# A minibinder against a Dipteronia FAR1-RELATED SEQUENCE protein

The target was Protein FAR1-RELATED SEQUENCE from Dipteronia dyeriana, possibly a single domain of it. The site spanned its N-terminal helix, a group of strands, and neighboring loops and helices. All complexes described here were modeled, so both structures and binding outcomes are predictions rather than measurements.

Target sequence: MNSDTTLKQFVEQYENALRDKVEKENQADFVSCNSHIPCISHYSMEKQFQNAYTIAKFKEFQGEMKARIYCGISLNIKSGSNLEFEVKEDVRLVETCRCVTFMVYLDVATCKVNCSCRLFEFKGVLCQHEMMALIDQEIFRVSKKYIFKL

Starting binder, 78 residues in three helices: GMFEAFAKGFYELVRAYPNNKKLQVLEAQMDDLVLARELAENASEDDAFDKERQAYILSMQFNNDLPIVLKEMLAQMQ

Predicted starting complex, target first:
């Protein structure tokens, strides 16, 4: 089997996998309960999530918030109110460490943010990359759509 | 399952182009992704979110990089 045939077969397999991909929908409504884990920062957004999330979900958010301070962030593009950041995270496996890079798109006029990692879309948790970009631009509160997955 | 079949096809592609350095970089990413998925499958309930997040993040890196390399390879086939 020659290399060109193998490439064409893999591309076909990959494109078919993209077509057939089914995104599972998570229930996005979190019920606030009378649980109290203290905030670890002074950021207003942490209080927003504390008030809306269960203990377990709030701990997931706090994990992202703590870890974001170790991200590397750089501004790639500024076009009016739209900013594009490159954000780097180190992922530690058993004996290896892998640097991953994602793009964060932020509109400072509307405070709308999204990340190419799509963690928010997948797990319903605002990711450390988005938090790093928001805090870098002194945006300390988020709209309800980032608290409750729509 | 579907991931295992996809990974097998990807490793076959790597073997078909043994001198492609960009595929070698992707191969290293796939190796780490395979390990991360095994860790997530074996994770305790207390570790489940962290291990699933880890595998998810590595899968997104791989899926962001792969189409770029495939497009270059297809362009060179002419």

Each mutant was built on, and compared with, the incumbent, the best design up to that point.

## Helices 2 and 3 along the target's strands

Ala28→Pro + Gln54→His + Leu58→Ile gave a poorer predicted binder. Binder position 28 lost its backbone hydrogen bond to target Arg98. In helix 3, His54 kept target Val91 but not Leu93, while Ile58 kept only Leu93. Thinner coverage of this hydrophobic patch may have outweighed a new hydrogen bond from binder Asn63 to target Tyr14.

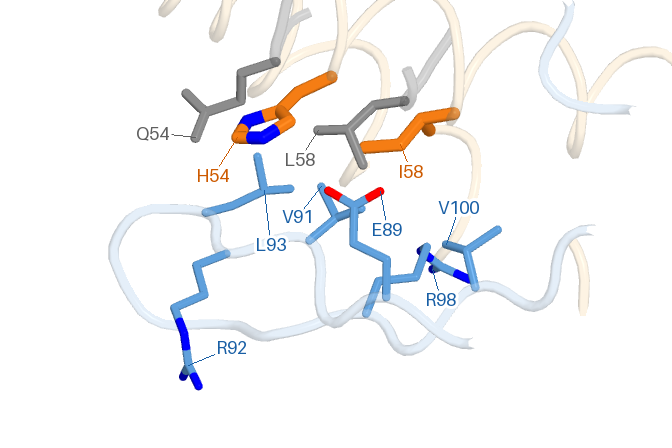
Leu58→Ile and Gln54→His near target Val91, Leu93 and Arg98, with old side chains gray, new ones orange and target residues blue. Dashes in these pictures mark polar contacts in a single prediction; the description keeps to bonds found in a majority of the models.

Tyr56→Trp + Leu58→Ile was predicted to be damaging. This time Ile58 retained leucine's contacts. Binder Tyr56 had packed against target Cys117 and Arg118 and hydrogen-bonded to their backbone, whereas the larger tryptophan lay against Leu119, Phe122 and Lys123, perhaps too bulky to sit beside that loop.

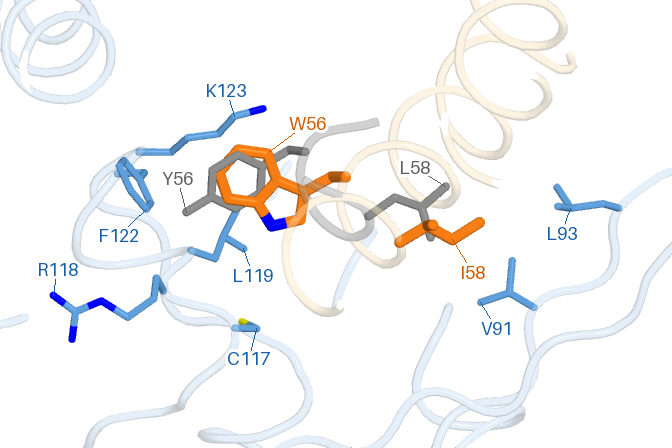
Tyr56→Trp and Leu58→Ile with target Val91, Leu93, Cys117, Arg118 and Phe122.

The mutant Gln29→Thr + Asp32→Tyr + Asn64→Glu was expected to be a weaker binder, and could not be placed reliably on the target. Binder positions 29 and 64 had made only glancing contact, but Asp32 in helix 2 had formed a salt bridge with target Arg98. Tyrosine cannot supply that charge, a plausible cause of the decline.

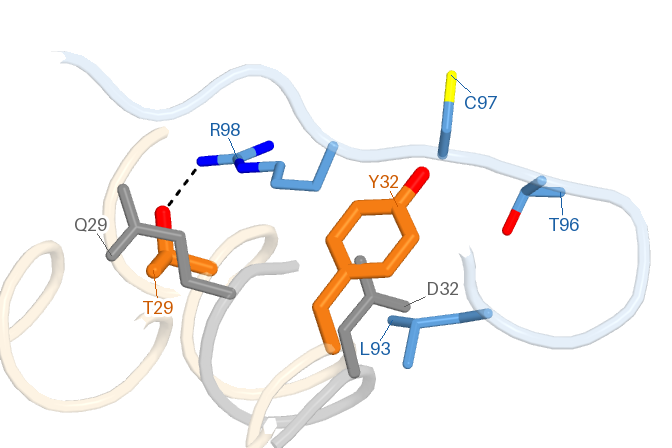
Asp32→Tyr and Gln29→Thr beside target Leu93 and Arg98.

Ala5→Ile + Asp32→Val + Leu58→Pro was predicted to be severely damaging, with no dependable binding mode. Binder Ala5 had only grazed the target. Valine removed the charge facing target Arg98, and proline, lacking a backbone NH, probably distorted helix 3 where it had covered target Val91 and Leu93.

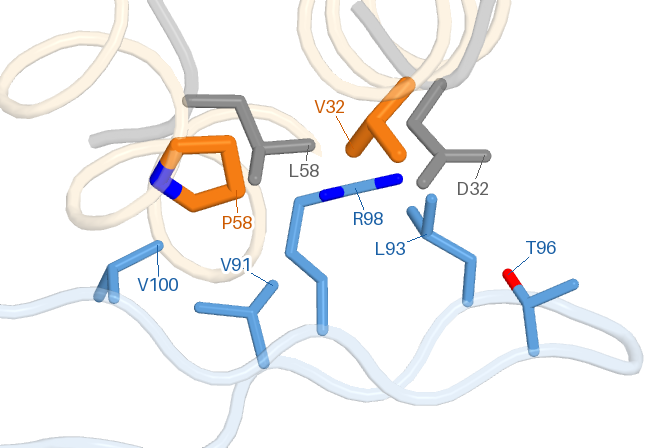
Asp32→Val and Leu58→Pro, overlaid on the earlier pose, near target Val91, Leu93 and Arg98.

## The acidic patch and the flanking contacts

Leu13→Phe + Phe49→Lys + Arg53→Asn made a much poorer predicted binder whose position was uncertain. Binder Arg53 in helix 3 had formed salt bridges with target Glu64 and Glu89, which short, neutral asparagine cannot do. Also at stake were the packing of Leu13 on the target's N-terminal helix and that of Phe49 on target Glu60 and Lys123.

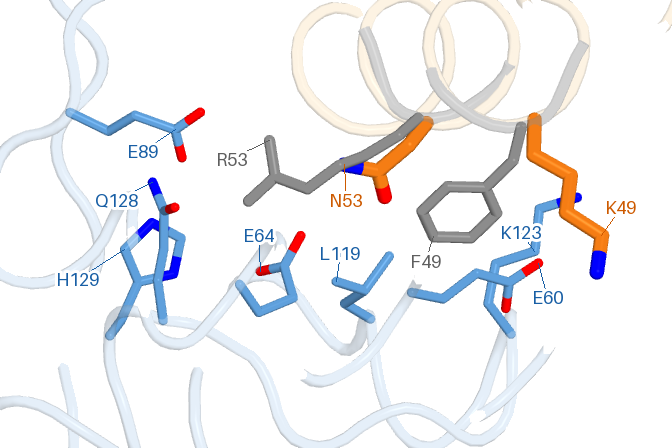
Arg53→Asn and Phe49→Lys, superposed on the earlier pose, with target Glu60, Glu64, Glu89 and Lys123.

With Phe6→Leu + Ala16→Met + Arg53→Leu, a far weaker binder was expected, and no reliable complex emerged. Leucine offered the target's two glutamates no countercharge. In helix 1, binder Phe6 had rested on target Phe10 and Tyr14, and Ala16 on Ser3 and Thr6, so altered fit there may also have mattered.

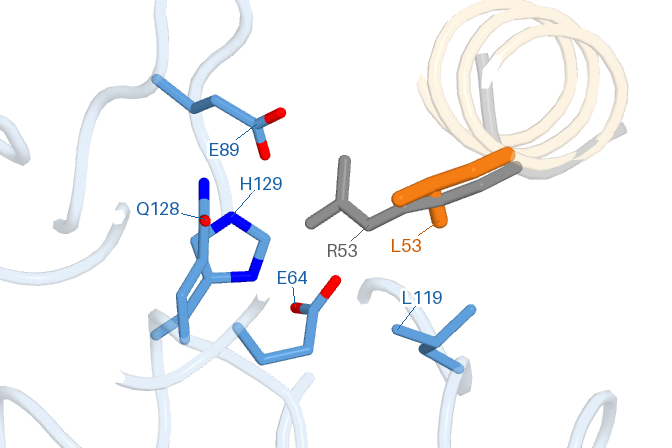
Arg53→Leu, overlaid on the earlier pose, among target Glu64, Glu89 and Leu119.

Leu35→Tyr + Ala36→Gln + Leu39→Met, all in helix 2, was predicted to be highly damaging and left the placement unresolved. Binder Leu39 had packed on target Val94, while the other two merely brushed Leu93. Such light contacts did not explain so large an effect.

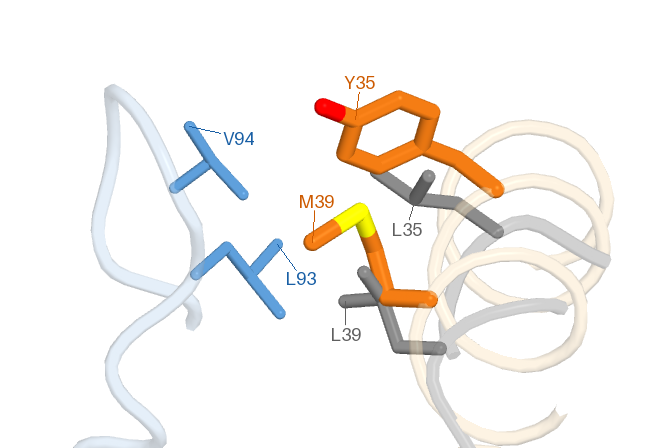
Leu39→Met and Leu35→Tyr next to target Leu93 and Val94.

Phe10→Arg + Arg53→Asn + Leu70→Met yielded a poorer predicted binder, again without a trustworthy pose. Besides giving up the Arg53 salt bridges, it put a charge where binder Phe10 had met the target's own Phe10. Binder Leu70 had covered the same nonpolar face, including target Val11 and Tyr14, so the causes could not be separated.

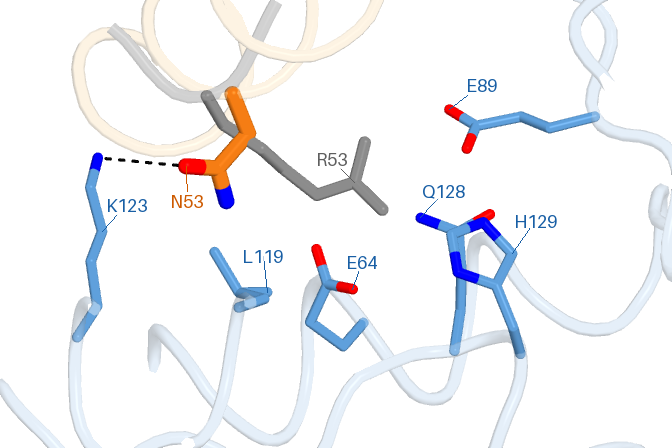
Arg53→Asn facing target Glu64 and Glu89.

## The middle of helix 3

Met60→Gln + Gln61→Glu was expected to be a stronger binder. Methionine had packed on target Phe102, Cys117 and Arg118; glutamine stayed against Cys117 and hydrogen-bonded to its backbone. Binder Glu61 traded a hydrogen bond to the target's Cys99 backbone for a salt bridge with Arg98, still packing on Val100. These polar pairings apparently outweighed contacts lost by binder Ala28, Ile57 and Leu58. Both replacements entered the incumbent.

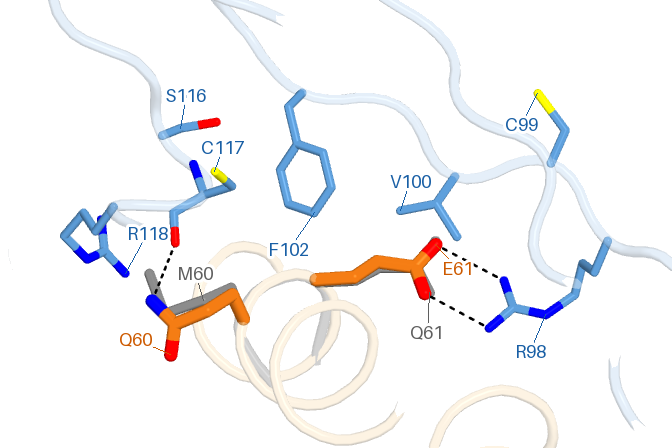
Met60→Gln and Gln61→Glu with target Arg98, Val100, Phe102 and Cys117.

For Leu58→Asp + Leu74→Ile, the prediction was heavy damage, with no credible docked arrangement. Aspartate brought a charge to the spot facing target Val91 and Leu93, where shedding its water would probably be costly. The change at binder position 74, which had packed on target Leu7 and Val11, was chemically milder.

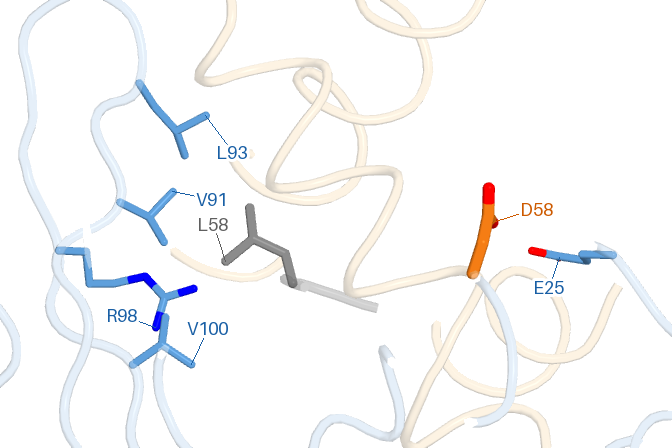
Leu58→Asp, laid onto the earlier pose, beside target Val91 and Leu93.

A weaker binder was expected from Leu58→Phe + Asn64→Asp + Leu70→Arg. Binder Phe58 still covered the hydrophobic patch, but Asp64 lost a hydrogen bond to the target's Ser116 backbone, and Arg70 left target Phe10, Val11 and Tyr14. The binder shifted, and its Phe6 and Phe10 came off that face too, suggesting that the face suited a charged side chain poorly.

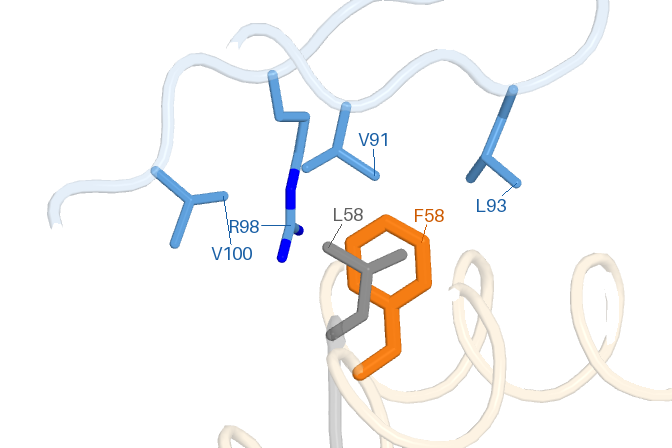
Leu58→Phe against target Val91, Leu93 and Arg98.

## The target's N-terminal helix and the loop around Arg118

Gly9→Leu + Asn63→Glu + Met77→Ile produced a better predicted binder. Binder Leu9 packed on target Phe10 and Gln13, which glycine had hardly reached, and Glu63 formed a new salt bridge with target Lys21. Ile77 kept target Asp4 and Lys8 but released Leu7, while binder Gln60 moved its hydrogen bond to target Arg118. The added charge pair was a plausible contributor, though not tested alone. All three replacements were carried forward.

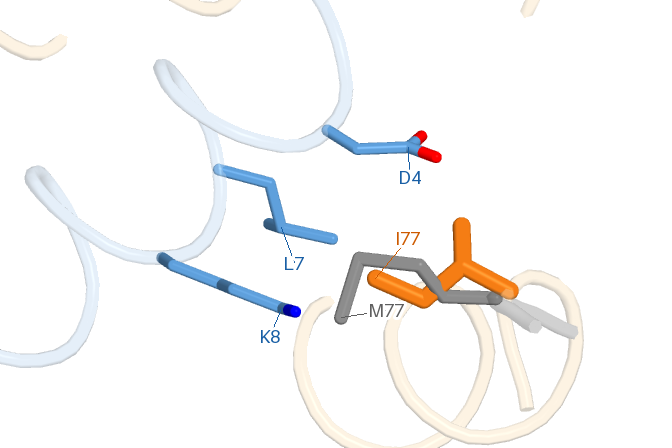
Met77→Ile beside target Asp4, Leu7 and Lys8.

Glu12→Asp + Tyr17→Phe + Tyr56→Lys was predicted to be damaging. Binder position 12 remained marginal. Phe17, in the loop after helix 1, kept its packing but, lacking a hydroxyl, lost the hydrogen bonds to target Ser3 and Asp4. Lys56 paired with target Glu64 and Gln128 instead of covering Arg118, Leu119 and Phe122, possibly a poor exchange for an aromatic ring.

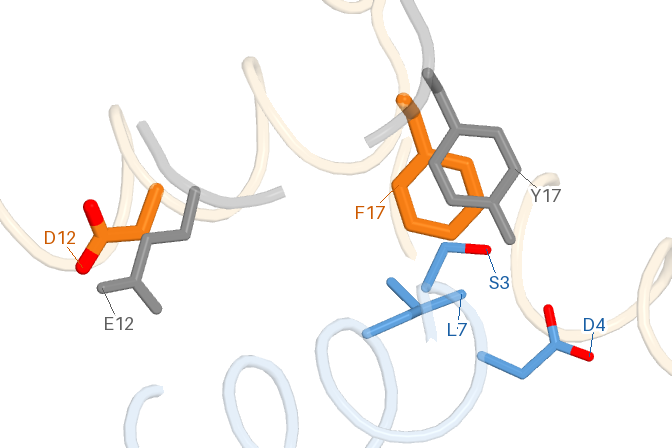
Tyr17→Phe and Glu12→Asp, with target Ser3, Asp4 and Leu7.

The combination Tyr17→Phe + Leu35→Pro + Ile77→Leu was a poorer predicted binder. The hydrogen bonds to target Ser3 and Asp4 vanished again, although binder Leu77 regained target Leu7. Proline may also have disturbed helix 2, since binder Leu39 lost target Val94.

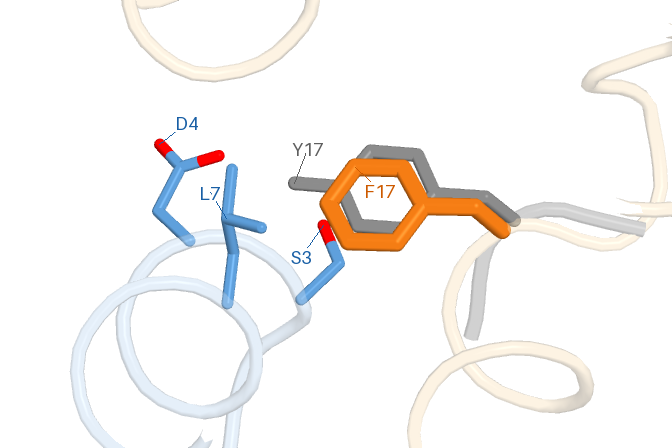
Tyr17→Phe near target Ser3, Asp4 and Leu7.

Leu9→Gly + Leu35→Val + Tyr56→Phe was predicted to be advantageous. Restoring glycine gave up packing on target Phe10 and Gln13, so binder Leu9 had not been essential, and Val35 made no lasting contact. Phe56 lost tyrosine's backbone hydrogen bonds but kept target Arg118, Leu119 and Phe122 and added Lys123. Together with the tryptophan and lysine mutants, this suggested that a ring of the right size mattered more here than hydrogen bonding. This mutant became the incumbent.

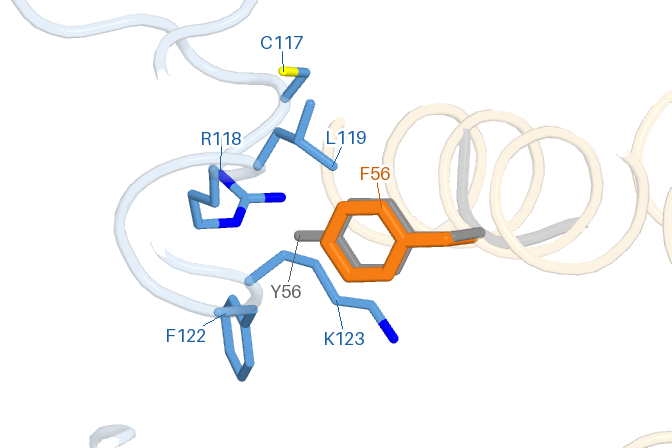
Tyr56→Phe among target Arg118, Leu119, Phe122 and Lys123.

## The first half of helix 3 and its neighbors

Leu39→Asn + Arg53→Gln + Ile57→Met was expected to be a much weaker binder, and its placement was unreliable. Glutamine, like the other neutral residues tried at binder position 53, could not form salt bridges with target Glu64 and Glu89. The mutant also set a polar group opposite target Val94 and changed the side chain that had fitted against Phe102 and Cys117.

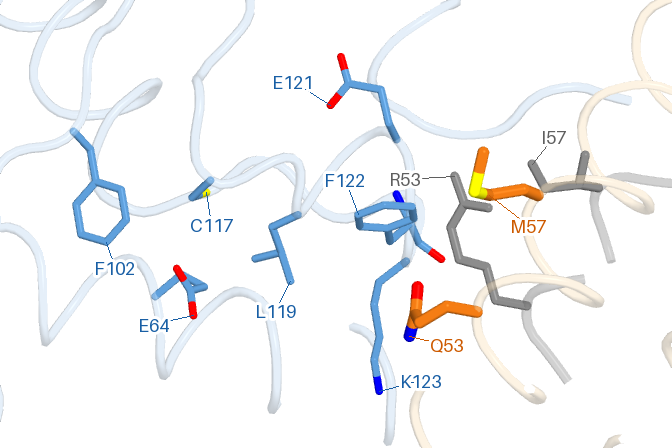
Ile57→Met and Arg53→Gln with target Glu64, Phe102 and Cys117.

From Phe49→Asp + Gln54→Val + Glu63→Gln came a poorer predicted binder. Binder Asp49 made no steady contact, perhaps repelled by target Glu60, on which phenylalanine had packed. Val54 reached target Val91 but not Leu93, and neutral Gln63 gave up the salt bridge to target Lys21.

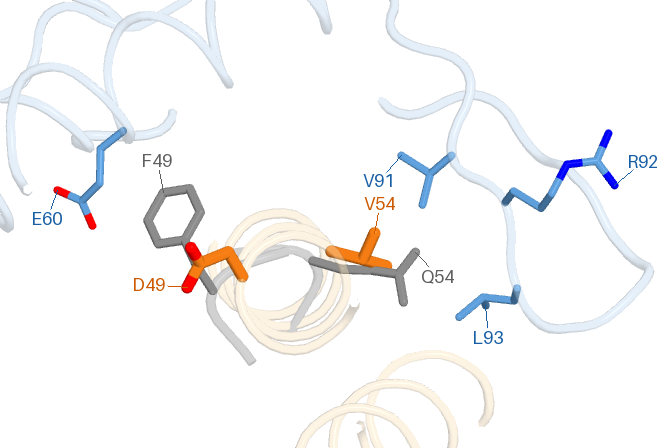
Gln54→Val and Phe49→Asp near target Glu60, Val91 and Leu93.

Asp32→Val + Gln54→Arg was predicted to be damaging. Binder Val32 preserved packing on target Leu93 and Arg98 but not the salt bridge. Arg54 gained a hydrogen bond to the target's Arg92 backbone, yet both it and binder Leu58 lost target Leu93. The net shift toward positive charge probably suited this arginine-bearing surface poorly.

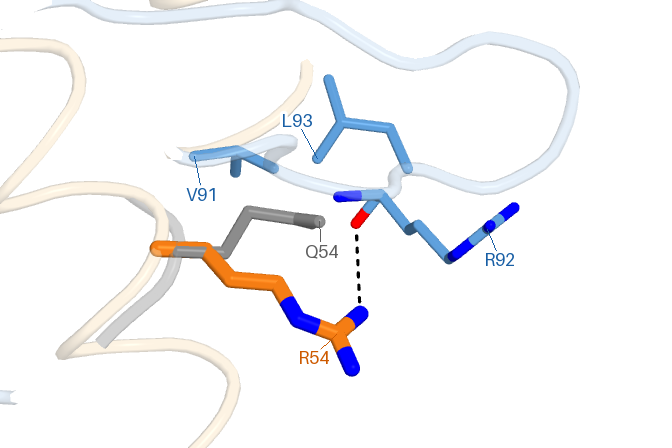
Gln54→Arg beside target Val91, Arg92 and Leu93.

Leu13→Met + Phe49→Tyr + Gln60→Leu gave a far poorer predicted binder. Binder Met13 lost target Thr6, and Leu60 still packed on target Cys117 but could not hydrogen-bond to Arg118. Tyr49, however, gained a hydrogen bond to target Glu64 and packing on Lys123, so the contacts did not fully account for the size of the drop.

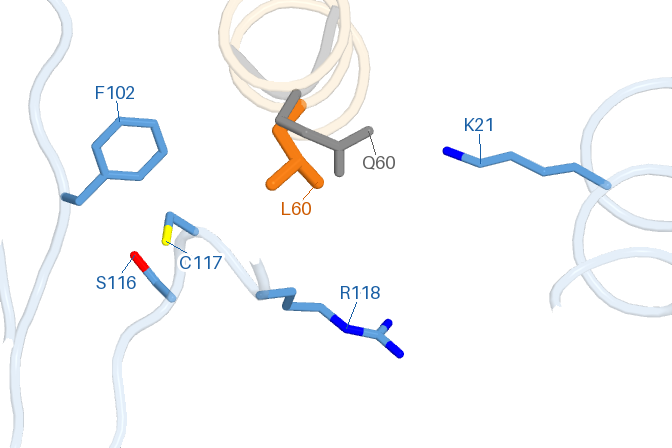
Gln60→Leu next to target Cys117 and Arg118.

## The resulting complex

The best design differed from the start by Leu35→Val + Tyr56→Phe + Met60→Gln + Gln61→Glu + Asn63→Glu + Met77→Ile. It was a far better predicted binder, and its interface was modeled with confidence.

Final binder sequence: GMFEAFAKGFYELVRAYPNNKKLQVLEAQMDDLVVARELAENASEDDAFDKERQAFILSQEFENDLPIVLKEMLAQIQ

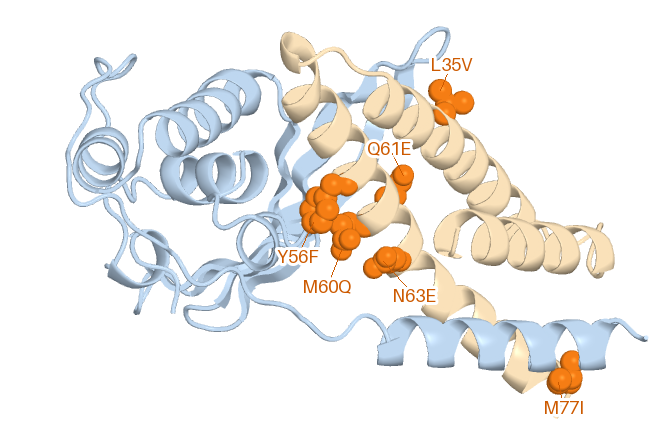
The whole final complex, with the target pale blue, the binder pale orange and side chains that differ from the start as orange spheres.

## What the target wants from a binder

Replacements always came in groups, so preferences at single positions remained inferences.

The predictions favored hydrophobic cover for the target's N-terminal helix, from binder Phe6, Phe10, Leu13, Leu66, Leu70 and Leu74, with Tyr17 hydrogen-bonding at one end. In helix 3, they favored Gln54 and Leu58 over target Val91 and Leu93, Ile57 against Phe102 and Cys117, and a phenylalanine-sized ring at position 56 against Leu119 and Phe122.

They also favored matched charges: binder Arg53 for target Glu64 and Glu89, Asp32 and Glu61 for target Arg98, and Glu63 for target Lys21. Polar Gln60 and Asn64 suited the target loop from Ser116 to Arg118.

The modeled outcomes argued against neutralizing binder positions 32, 53 or 63, putting charges on the hydrophobic contacts at 10, 49, 56, 58 or 70, removing the Tyr17 hydroxyl, and placing proline within the helices.